Researcher: The target is a cupin domain-containing protein from Actinomycetes, or possibly one domain of it.

Target sequence: MSKDIYSVDPSVLPWIPVIDGVAAKPLRFAGGGSGWASIVRIDPGCRVPKHRHSGEVQGVVLSGRCRYTDGSPWLEPGTYLHEADGAEDEVLACPDAGAEILFMVAGPRVEYLDADGAVIHVDDQRSKEAAYGAFCAERGLVPRDLKH

Starting 68-residue minibinder: RRRRYRLPVYARIGGRRPRPVVSYAPPGELSDAIKAFARSQARAVLRDRGEDPDAAEISIEPVLIEER

Modelled complex:
């Protein structure tokens, strides 16, 4: 396999619990530490709480439906989405079907916010790599090399 | 001076002893929003373990780890 090309079968990767109603399946951690790609699963009627990234985000809705809570319409499977660097967003999943979304993050950090805009939690590429490693260790799984 | 905390989160299910579920280190001082986030993380872990988070009595025992 060329060191310049990476692919992974998502069916062999675990869902890492994040918060109530939200799990993430890591696909890739950027080799230079500049971001990550993951599939996010949001249970029916649950949401990813308000947050902002330190870089742009691209994504594709894979299944179900989701909606940004800024008055935007429901996004159907196949929809491409883009979040500008530093955009604050909250993503709500369809009450019936939930949602799975591919997210490709081009920045090392995400900050979760309360209603007043105060930072209540910070993740970055390193903390997500550590969470993947810890999950695998806890389950007796051998972590795959996702750093590319 | 700012205080920093570690938030060990425990769950009691049925008549069993409370068990640790997560340990969360927030970026700053405690707030209700931070505690809610920690509970939400614990609920996700319980569900991943095949347990019903709604059947659990979840508690947080803050531990001061730093003053600035």
């Amino acid at each position: 396999m060329s060191k310049d090309i990476y692919s992974v079968d998502p069916s062999v990767l675990p869902w890492i619990p994040v918060i109530d109603g939200v799990a993430a399946k890591p696909l890739r951690f950027a080799g230079g530490g500049s971001g990550w790609a993951s599939i996010v699963r949001i249970d029916p009627g649950c949401r990813v709480p308000k947050h902002r990234h330190s870089g742009e985000v691209q994504g594709v809705v894979l299944s179900g439906r989701c909606r940004y809570t800024d008055g935007s319409p429901w996004l159907e499977p196949g929809t491409y989405l883009h979040e500008a660097d530093g955009a604050e967003d909250e993503v709500l999943a369809c009450p019936d079907a939930g949602a799975e979304i591919l997210f490709m993050v081009a920045g090392p950090r995400v900050e979760y916010l309360d209603a007043d805009g105060a930072v209540i939690h910070v993740d970055d590429q390193r903390s997500k790599e550590a969470a993947y490693g810890a999950f695998c260790a806890e389950r007796g799984l051998v972590p795959r090399d996702l750093k590319h | 001076r700012r205080r920093r905390y570690r938030l060990p989160v425990y769950a009691r299910i049925g008549g069993r002893r409370p068990r640790p579920v997560v340990s969360y280190a927030p970026p700053g001082e405690l707030s209700d929003a931070i505690k809610a986030f920690a509970r939400s993380q614990a609920r996700a872990v319980l569900r991943d373990r095949g347990e019903d988070p709604d059947a659990a009595e979840i508690s947080i025992e803050p531990v001061l780890i730093e003053e600035r």

Where is the site?

Modeller: It spans the target's strand residues Pro17 to Ile19, Tyr112, Ile120 and His121, with Asp20 in a loop and Glu138 and Arg139 on a helix. The binder meets it mainly with its first helix. All structures and outcomes here are computed, with no measured affinities behind them.

Researcher: What does Phe37→Trp/Ala44→Ile do to the binder?

Modeller: The design ranks far lower, with no reliable pose. In the starting helix, Phe37 packs against the target's Ile19, Tyr112, Ile120 and His121, and Ala44 against Ile19. Either larger side chain could crowd that surface.

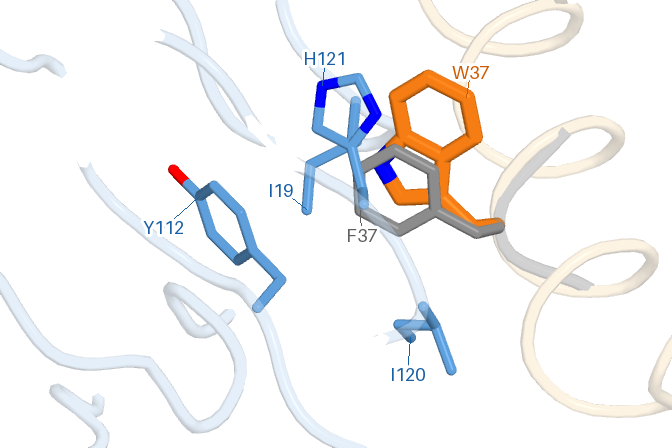
Phe37→Trp overlaid near target Ile19, Tyr112, Ile120 and His121, with the old side chain gray, the new orange and target residues blue. Only one of the repeated predictions is pictured each time, with dashes for its possible hydrogen bonds; a bond that most other predictions lack is treated as absent in the text.

Researcher: And Tyr24→Thr/Ile34→Ala?

Modeller: The modelled interface improves, making this the working design. On the binder's second strand, Tyr24 hydrogen-bonds to the target's Ile120 backbone and His121, whereas Thr24 rests against target Ala130. Helical Ala34 keeps isoleucine's contact with Ile120, and binder Ala33 and Ala44 gain contacts with Ile120 and Pro17, respectively. Less bulk may let the helix settle closer.

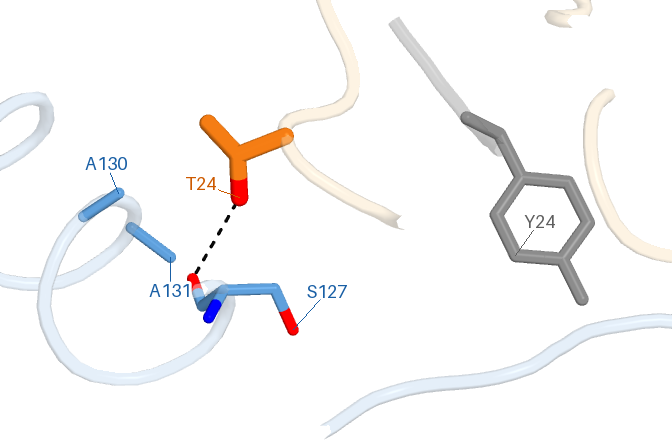
Tyr24→Thr overlaid near target Ser127, Ala130 and Ala131.

Researcher: How does Phe37→Ile/Arg43→Glu compare?

Modeller: Predicted affinity falls sharply, and the pose becomes uncertain. Isoleucine lacks phenylalanine's broad ring, while glutamate replaces the helix's Arg43 salt bridge to target Asp20 with a potentially repulsive charge. Either could be responsible.

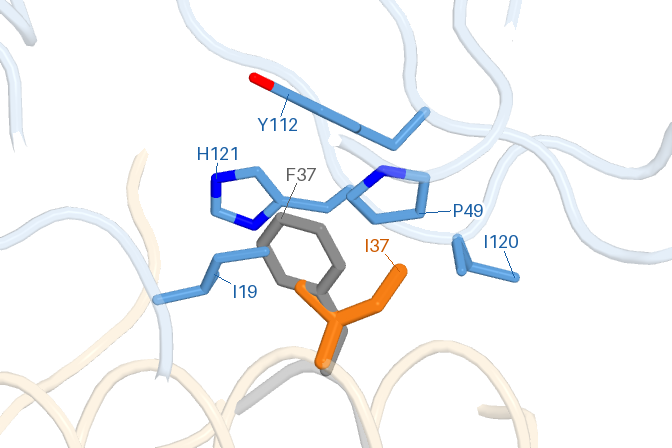
Phe37→Ile overlaid near target Ile19, Tyr112, Ile120 and His121.

Researcher: What about Ala25→Glu/Pro26→Ala?

Modeller: The calculation favors it, so both mutations join the working design. These strand residues only graze the target, and Pro26's packing on target Val122 and Ser127 is lost. However, the binder's neighboring loop residue Pro27 gains contacts with Val119 and Ile120, so the benefit may come from repositioning that loop.

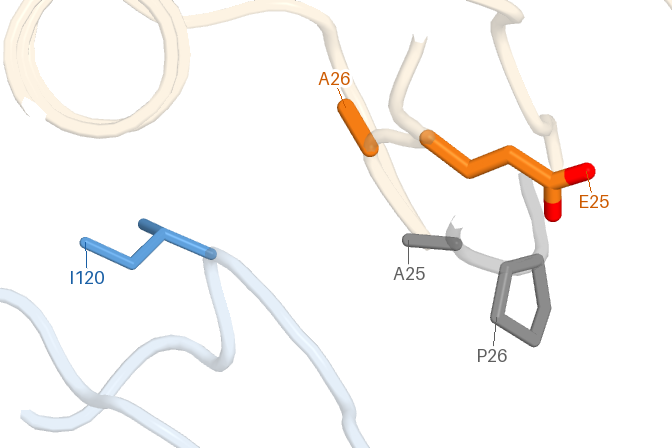
Ala25→Glu/Pro26→Ala overlaid near target Ile120.

Researcher: How does Ala44→Leu/Asp48→Leu fare?

Modeller: It is strongly disfavored, and no dependable pose emerges. Ala44 sits against the target's Pro17 and Ile19, where leucine may not fit. One helical turn along, Leu48 cannot reproduce Asp48's salt bridge to target Arg139.

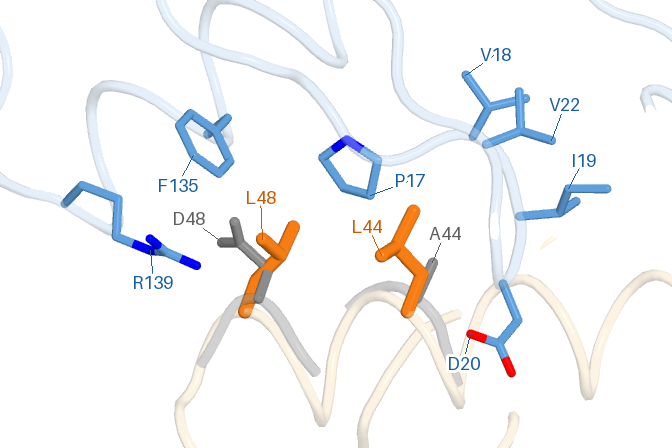
Ala44→Leu/Asp48→Leu near target Pro17, Ile19 and Arg139.

Researcher: What happens with Glu25→Ala/Val45→Thr?

Modeller: This design ranks lower. Before and after, binder position 25 only brushes target His121 and position 45 only brushes Pro17, so the contacts leave the drop unexplained.

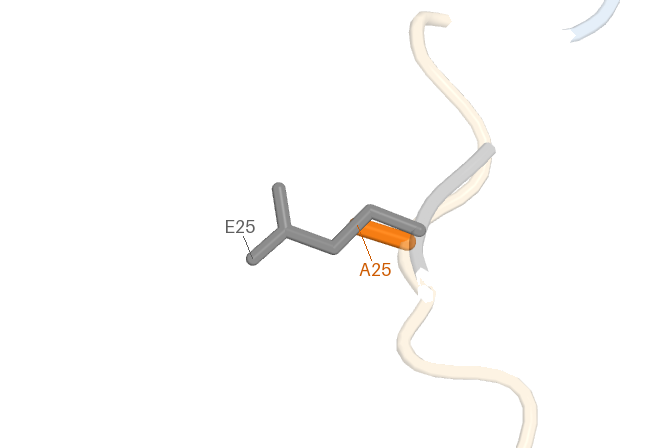
Glu25→Ala, with no target residue close enough to draw.

Researcher: And Gln41→Met/Asp48→Ser?

Modeller: Predicted affinity is essentially unchanged, and the working design stays. Met41, on the helix, packs against target His121, which glutamine scarcely reaches. Ser48 trades the Arg139 salt bridge for a hydrogen bond, keeping its backbone bond to Arg139 and its contact with Pro17.

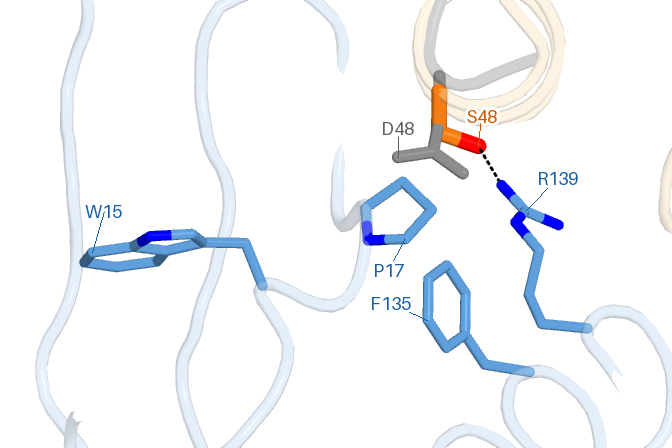
Asp48→Ser near target Trp15, Pro17, Phe135 and Arg139.

Researcher: What does Pro27→Gly/Ala33→Lys do?

Modeller: The modelled interface deteriorates. Pro27's ring lies along the target's Val119 through Val122, and glycine gives up nearly all that packing, perhaps loosening the loop too. Lys33 retains Ile120 and reaches target Asp114, but the pair still loses overall.

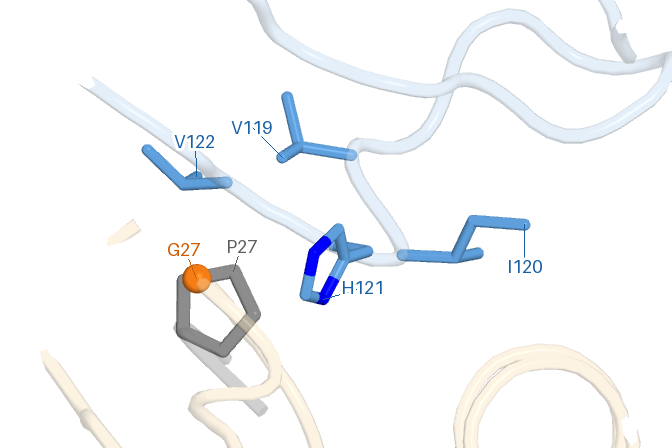
Pro27→Gly near target Val119, Ile120, His121 and Val122.

Researcher: How about Ala26→Arg/Phe37→Tyr?

Modeller: The calculation disfavors it. Arg26 adds a hydrogen bond to the target's Ile120 backbone, and Tyr37 keeps all four of phenylalanine's partners. Yet binder Pro27 loses Val119 and Ile120. That loss may explain the result, or the new hydroxyl may suit this largely nonpolar patch poorly.

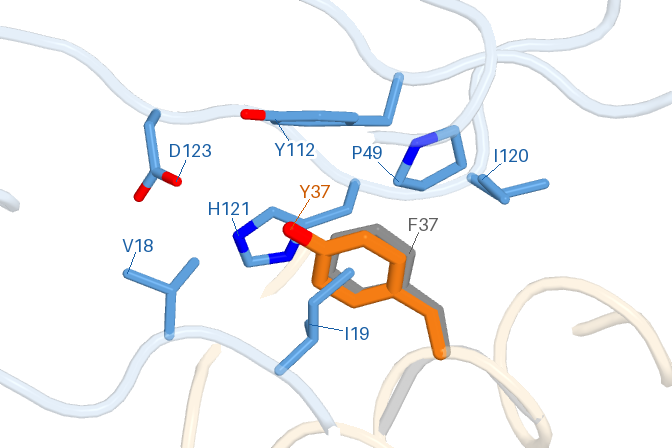
Phe37→Tyr near target Ile19, Tyr112, Ile120 and His121.

Researcher: And Tyr10→Phe/Asp48→Ser?

Modeller: It ranks about level with the working design, which is retained. Position 10, on the binder's first strand, has no persistent target contact with either residue. Ser48 again hydrogen-bonds to target Arg139, suggesting that the salt bridge is dispensable.

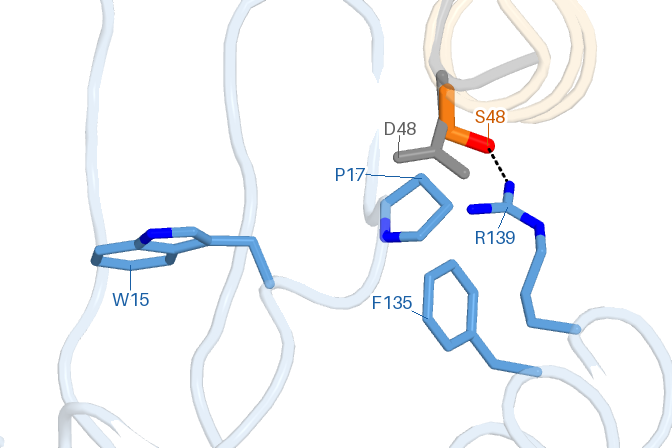
Asp48→Ser beside target Trp15, Pro17, Phe135 and Arg139.

Researcher: What comes of Pro27→Ser/Ala33→Tyr?

Modeller: It is predicted to destabilize the complex severely, leaving no trustworthy pose. Both original residues pack on target Ile120. Serine removes proline's nonpolar ring, while tyrosine may be too large for alanine's place.

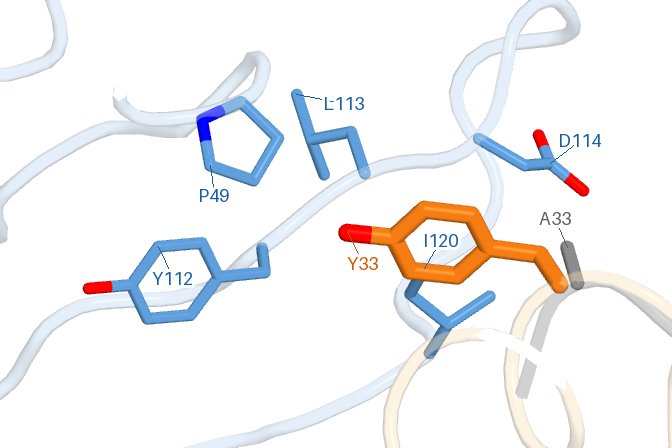
Ala33→Tyr overlaid near target Tyr112, Asp114 and Ile120.

Researcher: How does Ala44→Ser/Arg47→Leu compare?

Modeller: Predicted affinity falls. Ser44 keeps the target's Ile19 but loses Pro17, and Leu47 hardly reaches Asp20, with which arginine forms a salt bridge. The helix gives up both a nonpolar contact and a charge pair, and either may matter.

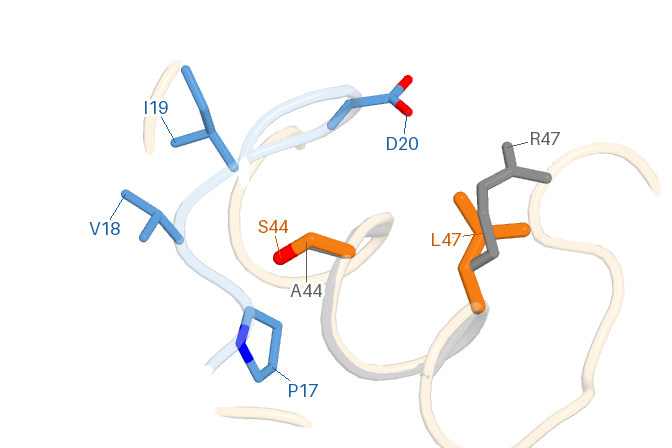
Ala44→Ser/Arg47→Leu near target Pro17, Ile19 and Asp20.

Researcher: What about Ser31→Val/Ala33→His?

Modeller: The design ranks much lower. Loop residue 31 loses its faint contact with target Ile120, and His33 hydrogen-bonds to Asp114 instead of packing on Ile120. Binder Pro27 and Ala34 also lose Ile120, which probably outweighs the new bond and the contacts gained elsewhere.

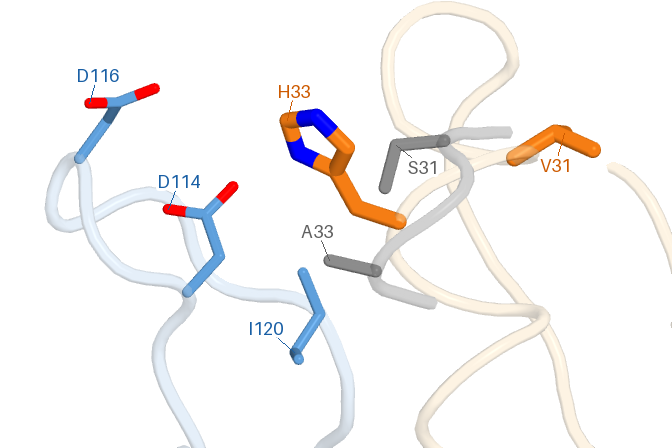
Ser31→Val/Ala33→His near target Asp114, Asp116 and Ile120.

Researcher: And Ser31→Asp/Ala44→Leu?

Modeller: The calculation strongly disfavors it and gives no convincing pose. Ser31 only skims target Ile120, whereas Ala44 packs on Pro17 and Ile19. Every design with leucine or isoleucine at 44 has lost its pose, suggesting crowding, though each carries another mutation.

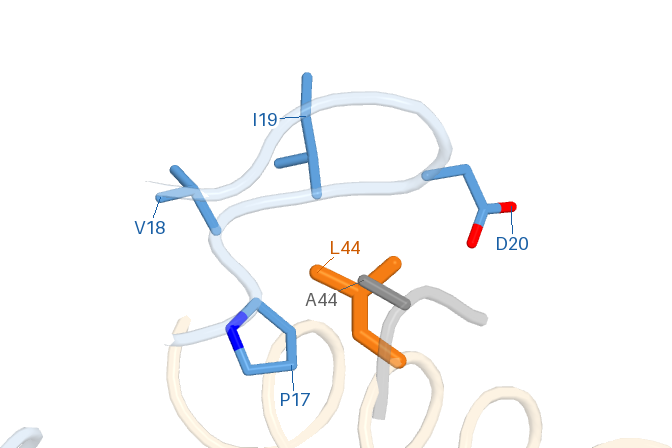
Ala44→Leu near target Pro17, Val18, Ile19 and Asp20.

Researcher: What does Ser40→Met/Arg43→Gln do?

Modeller: This pair is predicted to destabilize the complex. Met40 keeps its packing on target Ile19 and its backbone bond to Asp20, but loses serine's additional hydrogen bond to the Asp20 backbone. Gln43 still touches Asp20 but cannot form a salt bridge. Both losses plausibly loosen the helix's hold on that loop.

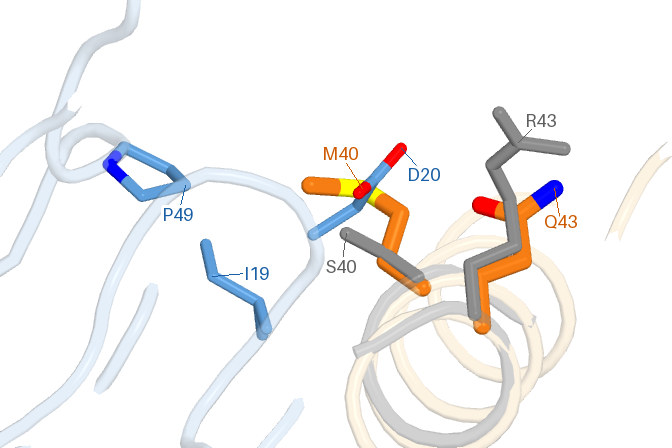
Ser40→Met/Arg43→Gln near target Ile19, Asp20 and Pro49.

Researcher: How does Phe37→Val/Asp48→Glu fare?

Modeller: The modelled interface deteriorates greatly. Val37 keeps the target's Ile120 and His121 but no longer reaches Ile19 or Tyr112, and binder Ala34 loses Ile120. Glu48 preserves the Arg139 salt bridge and adds packing on Phe135, so the missing ring is the likelier cause.

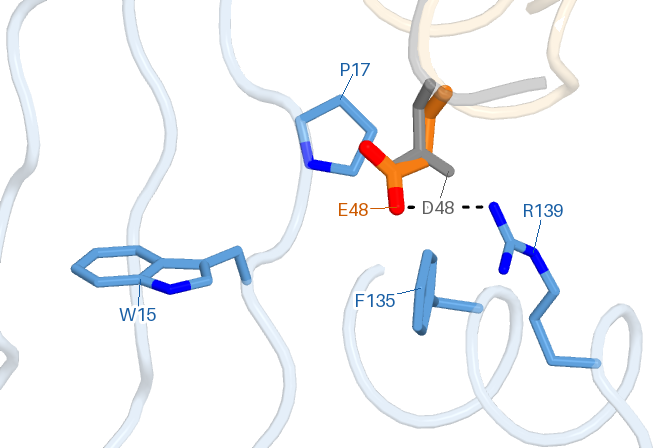
Asp48→Glu near target Trp15, Pro17, Phe135 and Arg139.

Researcher: Which design is best overall?

Modeller: The one carrying Tyr24→Thr/Ala25→Glu/Pro26→Ala/Ile34→Ala. It ranks far higher than the start, with a confidently predicted interface.

Final sequence: RRRRYRLPVYARIGGRRPRPVVSTEAPGELSDAAKAFARSQARAVLRDRGEDPDAAEISIEPVLIEER

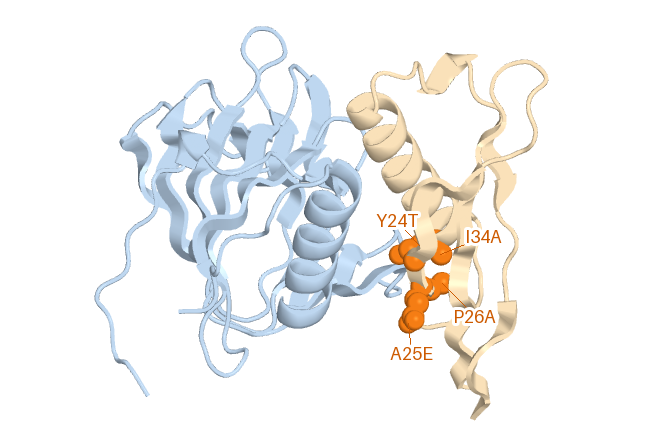
The final complex, with the target pale blue, the binder pale orange and side chains differing from the start as orange spheres.

Researcher: What does this target want from a binder?

Modeller: The predictions favor close nonpolar packing flanked by polar contacts, although paired mutations make each preference an inference. Binder Phe37 spans the target's Ile19, Tyr112, Ile120 and His121, while Pro27 covers Val119 through Val122. Small alanines suit binder positions 33 and 34 against Ile120, and 44 against Pro17 and Ile19.

The target's Asp20 is best served by the binder's Ser40 hydroxyl and positive Arg43 and Arg47. Binder Arg49 pairs with Glu138, though no design tests it, and position 48 accepts aspartate or serine facing Arg139.

The calculations argue against replacing Phe37 or Pro27, enlarging positions 33 or 44, removing the charges facing Asp20, or gaining a hydrogen bond at the expense of packing around Ile120.